How does a protein grip a surface that is partly greasy and partly polar? This site sets tyrosine, leucine and isoleucine side chains among amides, charges and exposed backbone, so a binder must cover the hydrophobic parts without stranding the polar groups.

The target is the secretion system C-terminal sorting domain-containing protein of Prevotella sp. P3-122, possibly just one domain of it, and the binder is a nanobody. All structures and binding effects here come from prediction, not measurement.

Target sequence: MRVSCNDNTCVINVDVESKYPTTCCIYTLNGQLVANLAQEAKLSTGTHVFTHLYNKKGTYLVYFENGNIINIKKIIIK

Starting nanobody: QVQLVESGGGLVQAGDSLRLSCAASGRTSSIKAVAWFRQAPGKEREFVAAIFWIALYPYYADSVRGRFTISKDNAKNTVNLRMNSLKSEDTAIYYCAARTRALGTSVAYPEDYDYWGQGTQVTVSS

Folding the sequences together gives this model.
């Protein structure tokens, strides 16, 4: 998973490598849900792109899960 | 099925440290997150801290951030809560909870946790 941010807009690139469901969501450091980009979604194999616009400055966590592949990335919106 | 057993509660003085443990057994591979909640007399159950089971990323309530540390011992399937600089307002029954349903909701919602321990009492005297 790769995350690129410009100002308060982030582009999240994920690689779906299996037929298992995909979950991708964003949390605050307190564990509050910011965005649910995919919830156990059946996505085709390959690269998928999500875009998220952050309303508030802060530190956020991007969570990605596809089968046994789990990634988390910390991002800072200034 | 997942079973959770808390331990480590007790009576301590303000400023002391205490370590709670939550031993998980059963179908632990199905766990997505483990959290600690606490409930003081006459109050609602309150989120304390959570950890993602595989990613091992911790979350904290603002009231405990910087004082409490949640961690997981993968070899023992045990989640620990180290509580430093304890205050009288930390007095509560502490519950360990596990969720097996998918992530994508707040980690702080007790209704999203499927399995609960019986709780362990922590009492902080001044």
């Amino acid at each position: 998973m790769r995350v690129s941010c410009n100002d308060n807009t982030c582009v999240i690139n994920v690689d779906v490598e299996s037929k298992y469901p995909t979950t991708c969501c964003i949390y605050t450091l307190n564990g509050q849900l910011v965005a649910n980009l995919a919830q156990e979604a059946k996505l085709s194999t390959g690269t998928h792109v999500f875009t998220h616009l952050y309303n508030k400055k802060g530190t956020y966590l991007v969570y990605f899960e596809n089968g046994n592949i789990i990634n988390i990335k910390k991002i800072i919106i200034k | 099925q997942v079973q959770l057993v808390e331990s480590g509660g007790g009576l301590v003085q303000a400023g002391d440290s205490l370590r709670l443990s939550c031993a998980a057994s059963g179908r632990t591979s199905s766990i997505k997150a483990v959290a600690w909640f606490r409930q003081a007399p006459g109050k609602e159950r309150e989120f304390v801290a959570a950890i993602f089971w595989i990613a091992l990323y911790p979350y904290y309530a603002d009231s405990v951030r910087g004082r409490f540390t949640i961690s997981k011992d993968n070899a023992k399937n045990t989640v620990n809560l180290r509580m430093n600089s304890l205050k009288s307002e930390d007095t509560a029954i502490y519950y360990c909870a596990a969720r097996t349903r998918a992530l994508g909701t707040s980690v702080a919602y007790p209704e999203d946790y499927d399995y609960w321990g019986q709780g362990t009492q922590v009492t902080v005297s001044s």

Residues are numbered sequentially along each chain, not by an antibody scheme. The nanobody meets the target mainly through its CDR2 and CDR3 loops. Each round swaps nanobody residues in the current lead, the best design so far, and is judged against it.

## Round 1: Phe52Tyr

Q: Phe52, in CDR2, packs against the target's Tyr27, Tyr63 and Ile72. What does adding a hydroxyl with Phe52Tyr do?

A: The variant ranks far worse, and the calculation cannot place it confidently. The hydroxyl may find neither room nor a hydrogen-bond partner in this hydrophobic patch.

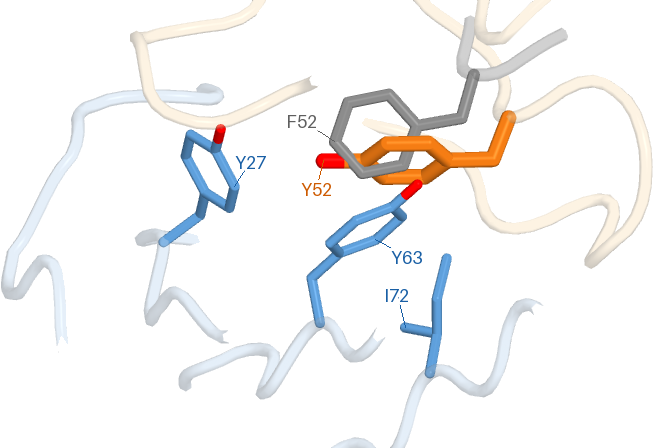
Phe52Tyr beside target Tyr27, Tyr63 and Ile72, with the old side chain gray, the new one orange and target residues blue. These views use one predicted model apiece and draw its polar contacts as dashes; only those that persist from model to model count as bonds in the text.

## Round 2: Ala102His

Q: Ala102, in CDR3, rests against the target's Glu40. How does the larger, polar side chain of Ala102His fare?

A: It is disfavored by the calculation. His102 hydrogen-bonds to target Thr23 and Glu40, but neighboring Leu103 loses its backbone hydrogen bond to target Gln39, and Ser106 slips off target Gln32. The new bonds probably come at the cost of the loop's seating.

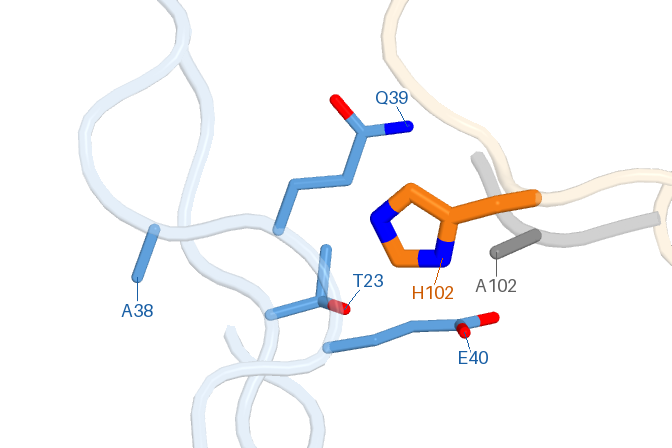
Ala102His with target Thr23, Gln39 and Glu40.

## Round 3: Gly104Tyr

Q: The backbone of CDR3's Gly104 hydrogen-bonds to target Tyr27 and Asn36. What happens with Gly104Tyr?

A: The design is predicted to bind worse, and no reliable pose emerges. Having no side chain, glycine plausibly lets the backbone approach more closely than tyrosine can.

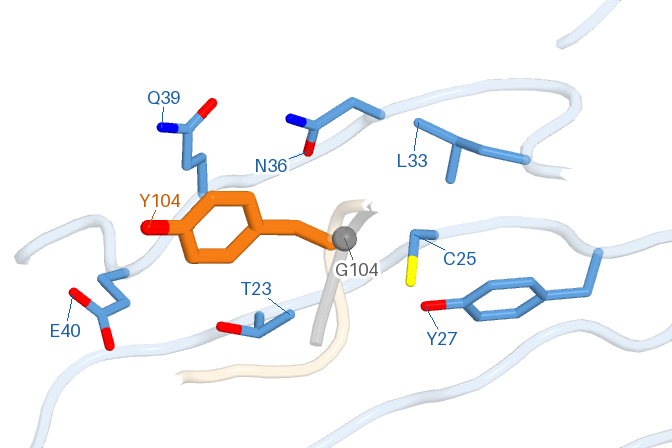
Gly104Tyr with nearby target residues, including Tyr27 and Asn36.

## Round 4: Phe52Val and Ser106Lys

Q: Phe52 lies on the target's Tyr27, Tyr63 and Ile72, while CDR3's Ser106 bonds to the backbone of target Gly31 and touches Gln32. What follows from Phe52Val with Ser106Lys?

A: The pair is predicted to be strongly deleterious, and the binding arrangement is uncertain. Valine may underfill the patch, or lysine may crowd the target's loop; this round cannot separate the two.

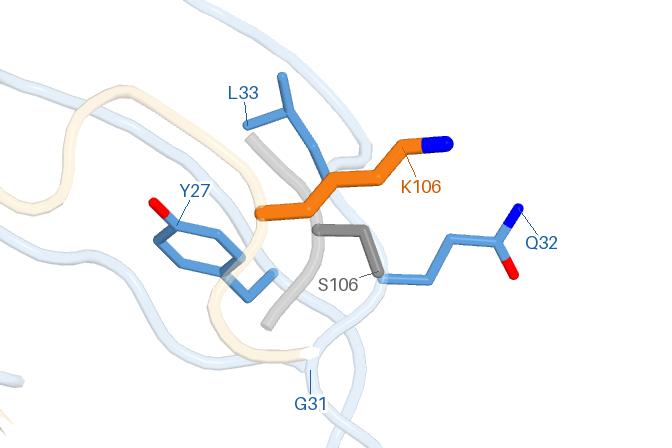
Ser106Lys with target Tyr27, Gly31, Gln32 and Leu33.

## Round 5: Ile54Leu and Tyr57Asn

Q: In CDR2, Ile54 touches target Ile70, and Tyr57 covers target Leu29, Leu61 and Ile72. Where do Ile54Leu and Tyr57Asn leave the design?

A: It ranks about the same, so the current lead stays. Leu54 still meets Ile70, while Asn57 keeps only Ile72. Nanobody Ala55 gains Ile72 as Phe52 loses it, and Ser106 leaves target Gln32. The ring at 57 seems dispensable, at least alongside Leu54.

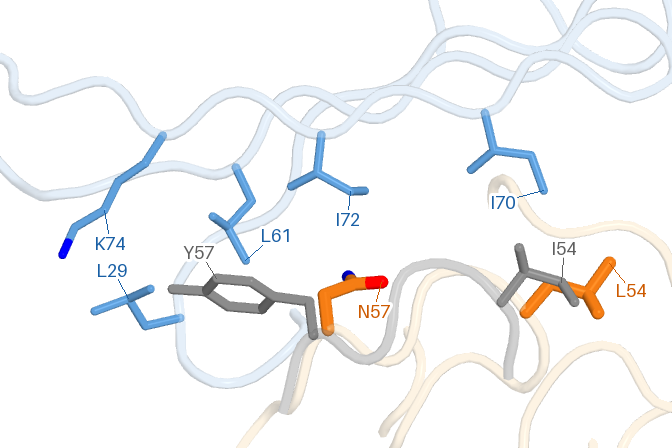
Tyr57Asn and Ile54Leu with target Leu29, Leu61, Ile70 and Ile72.

## Round 6: Leu103Ser

Q: Leu103, in CDR3, leans on target Tyr63 and bonds through its backbone to target Gln39. Can serine do that job in Leu103Ser?

A: The swap is strongly disfavored by the calculation, which settles on no dependable pose. Serine has the same backbone groups, so the likely loss is leucine's hydrophobic cover over the tyrosine ring.

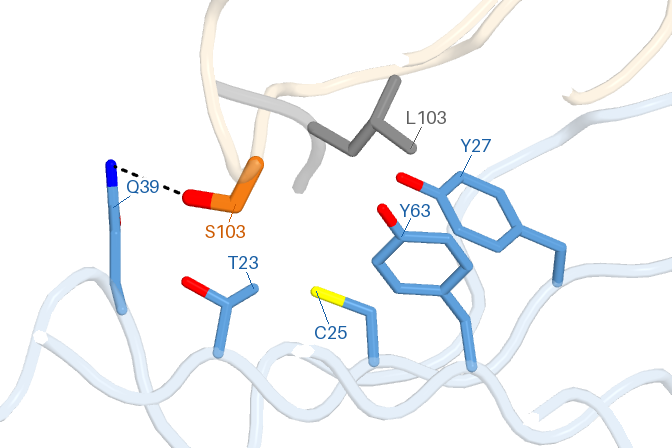
Leu103Ser with target Tyr27, Gln39 and Tyr63.

## Round 7: Leu103Ser and Ala108Ile

Q: CDR3's Ala108 only grazes target Gln32. What if Ala108Ile accompanies Leu103Ser, the swap at the contact with target Tyr63 and Gln39?

A: This variant ranks worse, again without a trustworthy pose. The drop is smaller than for Leu103Ser alone, but with both structures uncertain, no contact can explain the difference.

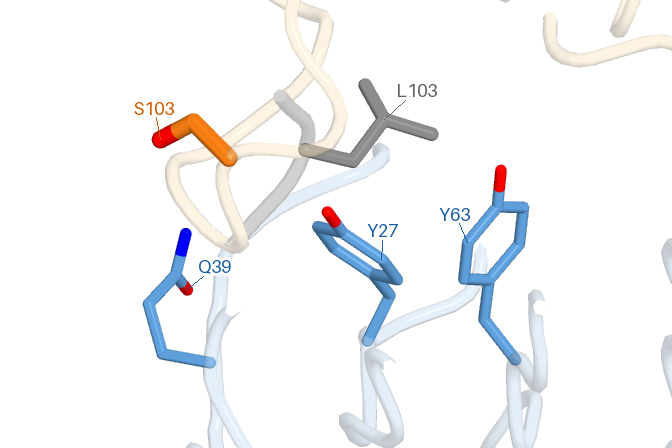
Leu103Ser with target Tyr27, Gln39 and Tyr63.

## Round 8: Tyr59Ile

Q: Tyr59, in CDR2, spreads across the target's Tyr27, Leu29, Asn30, Gly31 and Leu61. What comes of trading the ring for a branched chain in Tyr59Ile?

A: The design is predicted to bind far better and becomes the current lead. Ile59 keeps only Asn30, Gly31 and Leu61, and Ser106 leaves target Gln32. However, framework Arg65 gains a hydrogen bond to the backbone of target Leu29, and Ala55 reaches target Ile72. A more compact side chain probably lets the surrounding surfaces settle together.

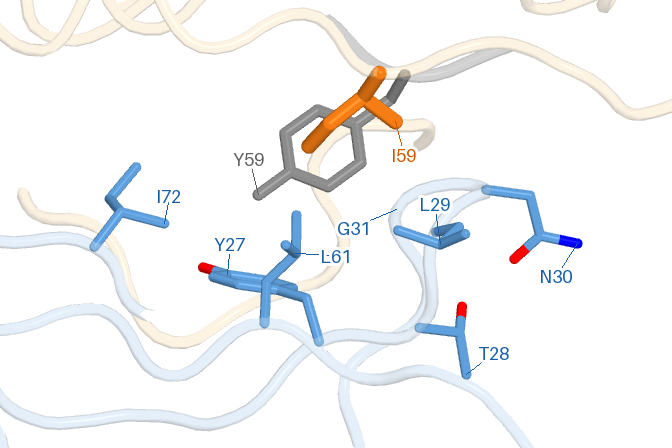
Tyr59Ile with target Tyr27, Leu29, Asn30, Gly31 and Leu61.

## Round 9: Tyr109Phe

Q: Tyr109, in CDR3, brushes target Gln32. Does removing its hydroxyl with Tyr109Phe matter?

A: The swap is predicted to be neutral and is not kept. Phe109 makes no lasting contact with the target, which suggests that the hydroxyl contributes little.

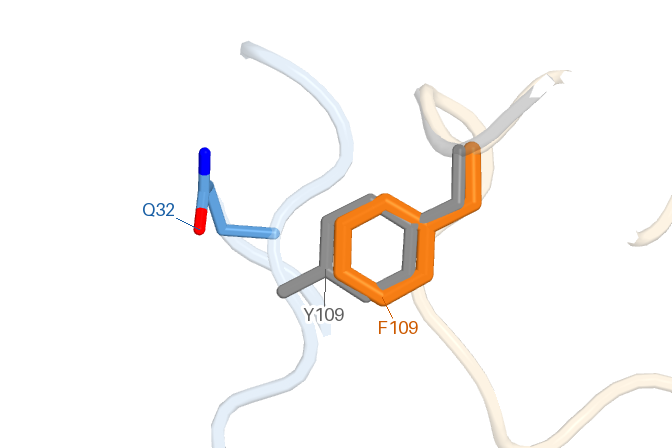
Tyr109Phe near target Gln32.

## Round 10: Ala55Ser and Thr105Arg

Q: CDR2's Ala55 touches target Ile72, and the backbone of CDR3's Thr105 bonds to target Tyr27. How do Ala55Ser and Thr105Arg fare together?

A: They rank far worse. Both contacts survive, and CDR1's Lys32 gains packing against target Glu65. Yet Phe52 leaves target Tyr27, and the hydrogen bonds from Arg65 to target Leu29 and from Leu103 to target Gln39 disappear. Either a hydroxyl against isoleucine or a bulky charge in CDR3 could be unsettling the interface.

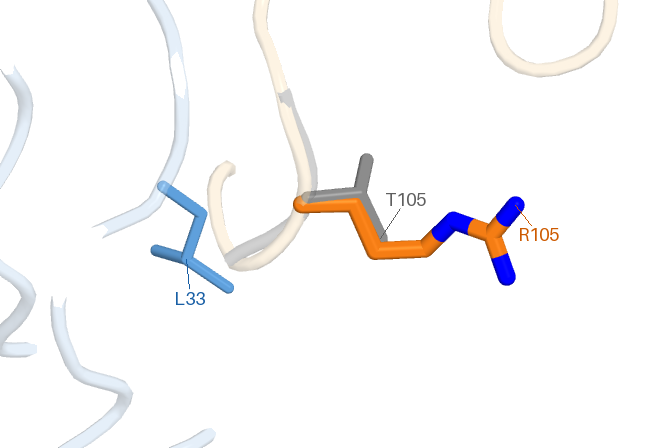
Thr105Arg near target Leu33.

## Round 11: Phe52Met and Tyr57Trp

Q: Phe52 contacts target Tyr27, Tyr63 and Ile72, and Tyr57 now sits on target Leu61 and Ile72. What do Phe52Met and Tyr57Trp bring?

A: The combination is predicted to be deleterious. Met52 keeps the same partners, and Trp57 even adds target Lys74, so the contacts do not explain the result. Flexible methionine may fit less snugly than a flat ring, though tryptophan could equally be responsible.

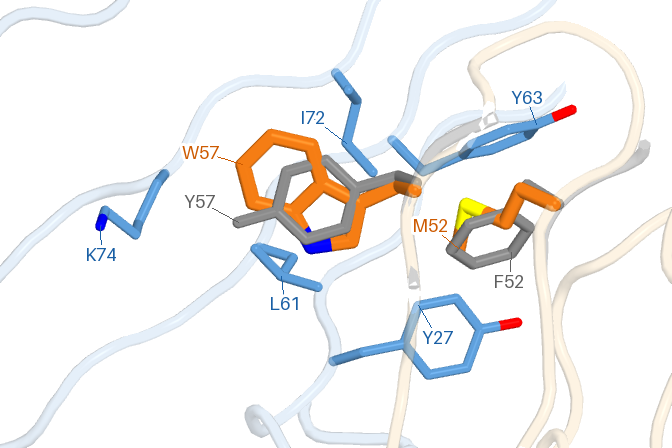
Phe52Met and Tyr57Trp with target Tyr27, Leu61, Tyr63, Ile72 and Lys74.

## Round 12: Ile59Thr and Thr105Asp

Q: Ile59 packs against target Asn30, Gly31 and Leu61, while Thr105 holds target Tyr27 through its backbone. What is the effect of Ile59Thr plus Thr105Asp?

A: The calculation strongly disfavors the pair. Thr59 touches target Leu29 and Gly31 but loses Asn30 and Leu61, and Asp105 keeps the backbone bond. Nanobody Tyr60 gains a backbone bond to Leu29, and Ser106 and Tyr109 engage target Gln32. These gains may be outweighed by lost hydrophobic packing at 59 or by the cost of stripping water from aspartate.

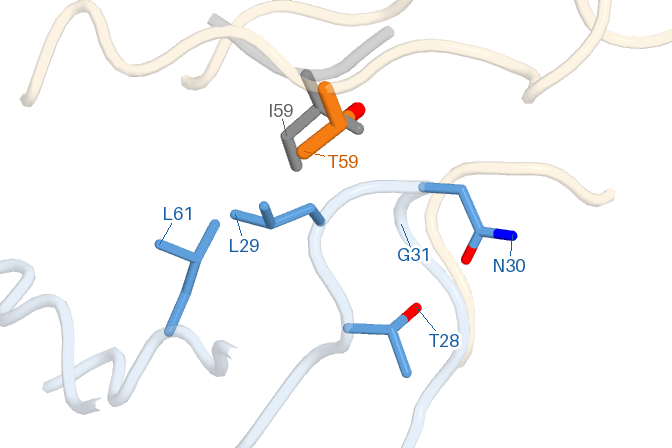
Ile59Thr with target Leu29, Asn30, Gly31 and Leu61.

## Round 13: Phe52Tyr with Ile59 in place

Q: Phe52 still meets target Tyr27, Tyr63 and Ile72. How does Phe52Tyr behave now that position 59 is isoleucine?

A: It is predicted to bind far worse, and its placement is again uncertain. The same result in both backgrounds suggests that the hydroxyl itself suits this patch poorly.

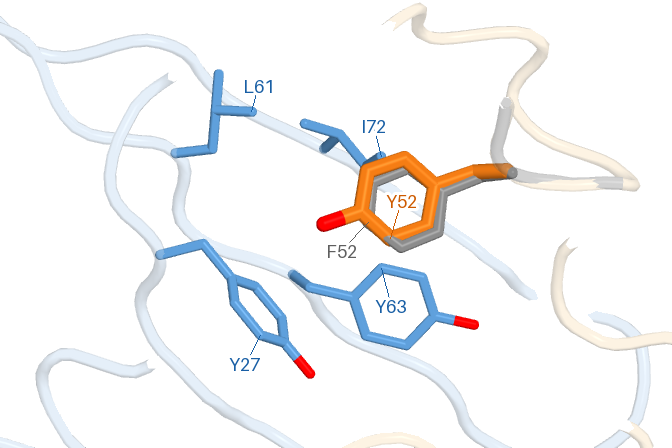
Phe52Tyr with target Tyr27, Leu61, Tyr63 and Ile72.

## Round 14: Leu103Ser with Ile59 in place

Q: Leu103 retains its contacts with target Tyr63 and Gln39. What does Leu103Ser do to the current lead?

A: It ranks far worse, this time with a pose to inspect. Ser103 still touches Tyr63, but the Gln39 bond is gone, as is Gly104's bond to target Asn36. A large hydrophobic side chain here probably helps hold the neighboring backbone in position.

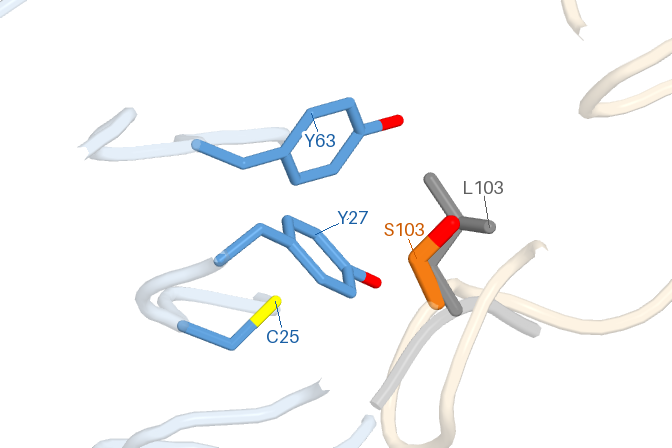
Leu103Ser with target Cys25, Tyr27 and Tyr63.

## Round 15: Ala108Ser

Q: Ala108 lies just within reach of target Asn30, Gly31 and Gln32. What does a hydroxyl do here, in Ala108Ser?

A: Predicted binding is essentially unchanged, so alanine stays. Ser108 hydrogen-bonds to Gln32, while Ser106 touches Gln32 and moves its bond from the backbone of Gly31 to that of target Leu33. At this edge, a new hydrogen bond may merely replace one to water.

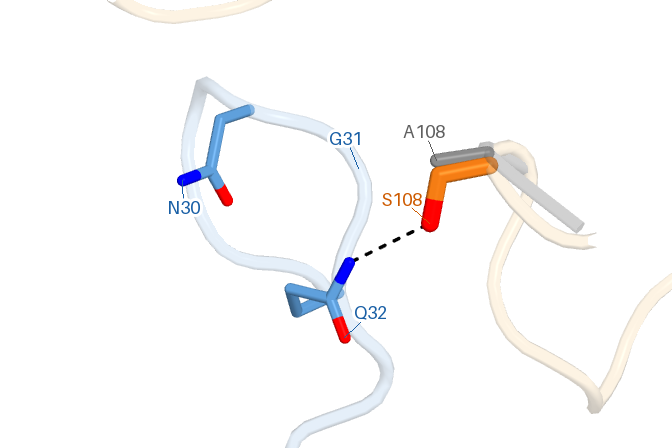
Ala108Ser with target Asn30, Gly31 and Gln32.

## Round 16: Ala55Val and Val107Phe

Q: Ala55 touches target Ile72. CDR3's Val107 packs against target Tyr27 and Gly31, and pairs backbone to backbone with Gly31. What happens when both grow, in Ala55Val and Val107Phe?

A: The pair is predicted to be beneficial and joins Ile59 in the current lead. Val55 spans target Ile70, Asn71 and Ile72, and Phe107 keeps valine's contacts, although Phe52 loses Tyr27. Fuller hydrophobic coverage is the likely reason, but neither swap can be credited alone.

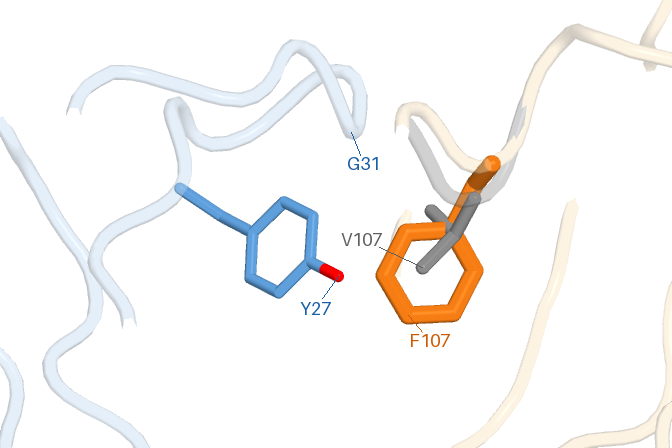
Val107Phe with target Tyr27 and Gly31.

## Round 17: Ile59Trp

Q: Ile59 now rests on target Asn30 and Gly31. How does the broad indole ring of Ile59Trp compare?

A: The variant is predicted to bind far worse. Trp59 adds target Leu29 and Leu61, but Arg65 loses its hold on Leu29. CDR3 shifts too: Ala102 leaves target Glu40 for Tyr27 and Tyr63, and Leu103 meets target Cys25. Like the original tyrosine, a large ring here seems to keep Arg65 from the Leu29 backbone.

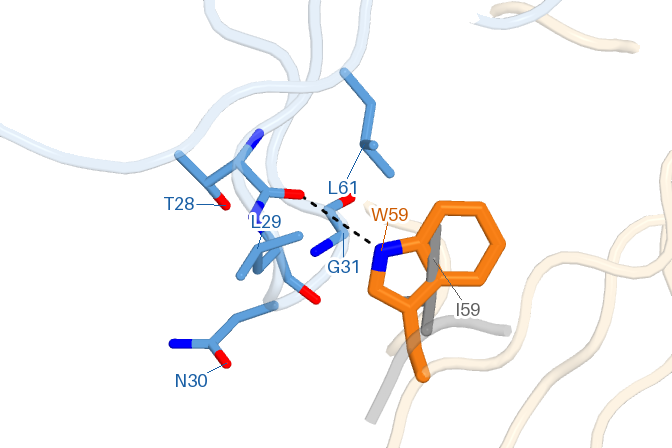
Ile59Trp with target Leu29, Asn30, Gly31 and Leu61.

## Round 18: Ser106Thr

Q: Ser106 now only skims target Tyr27, Gly31, Gln32 and Leu33. What does the extra methyl of Ser106Thr change?

A: The calculation shows no clear preference, and serine remains. Thr106 packs against Gln32 and bonds to the backbone of Leu33, but such peripheral contacts apparently count for little.

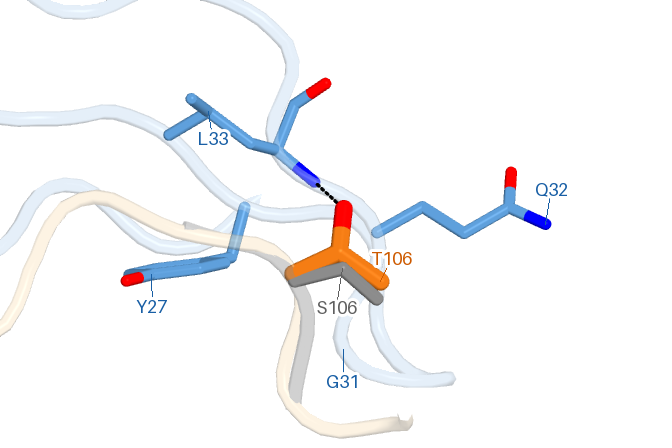
Ser106Thr with target Tyr27, Gly31, Gln32 and Leu33.

## Round 19: Leu103Phe

Q: Leu103 still packs against target Tyr63 and bonds to target Gln39. How does an aromatic ring fare there, in Leu103Phe?

A: It ranks level with the current lead and is not adopted. Phe103 keeps both contacts and adds target Tyr27, while Gly104 loses its bond to target Asn36. Gain and loss may cancel, with either large hydrophobic side chain filling the role that serine does not.

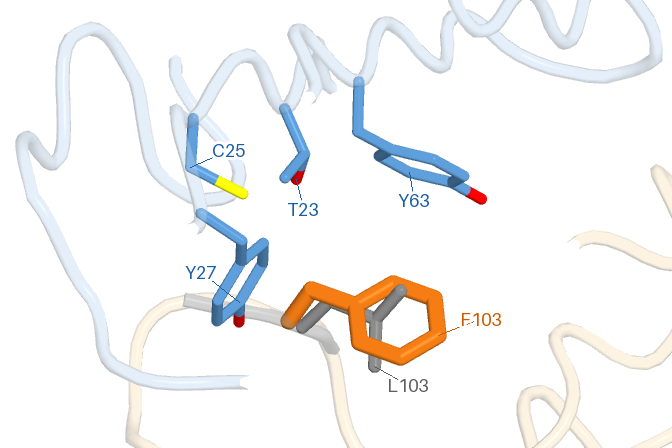
Leu103Phe with target Cys25, Tyr27 and Tyr63.

## What the target asks of a binder

The best design overall comes from round 16 and carries Ala55Val, Tyr59Ile and Val107Phe. It ranks far better than the start, and its predicted interface is confident.

Final nanobody: QVQLVESGGGLVQAGDSLRLSCAASGRTSSIKAVAWFRQAPGKEREFVAAIFWIVLYPIYADSVRGRFTISKDNAKNTVNLRMNSLKSEDTAIYYCAARTRALGTSFAYPEDYDYWGQGTQVTVSS

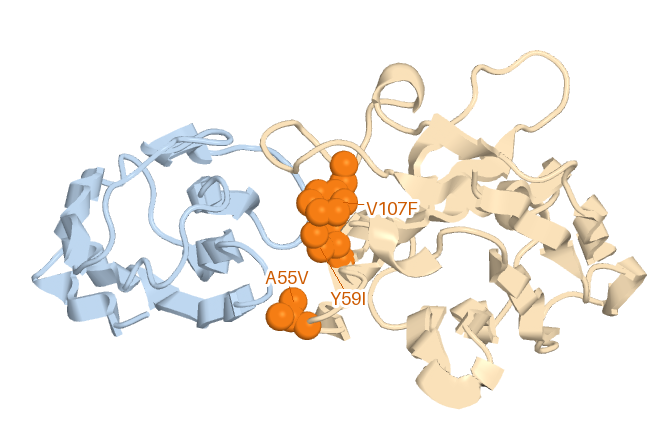
The final complex, with the target pale blue, the binder pale orange and the side chains that differ from the start as orange spheres.

In CDR2, the predictions favor hydrophobic cover over the target's Leu61, Tyr63, Ile70 and Ile72, supplied by Phe52, Ile54, Val55 and Tyr57. Position 52 does best with phenylalanine, while 54 and 57 appear more forgiving. Against target Asn30 and Gly31, position 59 favors compact isoleucine, probably leaving room for Arg65 to reach the target's Leu29 backbone. CDR1's Lys32 keeps a salt bridge to target Glu65, though no round tests it.

In CDR3, the predictions favor a well-seated backbone, bonding to the target's Tyr27, Gly31, Asn36 and Gln39. That goes with small Ala102, leucine or phenylalanine at 103, glycine at 104, Thr105, and hydrophobic Phe107, whose gain is seen only together with Val55. Conservative swaps at 106, 108 and 109 make little difference.

The calculation argues against tyrosine at 52 or 104, large rings at 59, histidine at 102 and serine at 103. Charges at 105 or 106 are also suspect, though tried only alongside other swaps. On this surface, extra contacts alone do not improve predicted binding, and the favored side chains are those that fit without displacing their neighbors' backbone hydrogen bonds.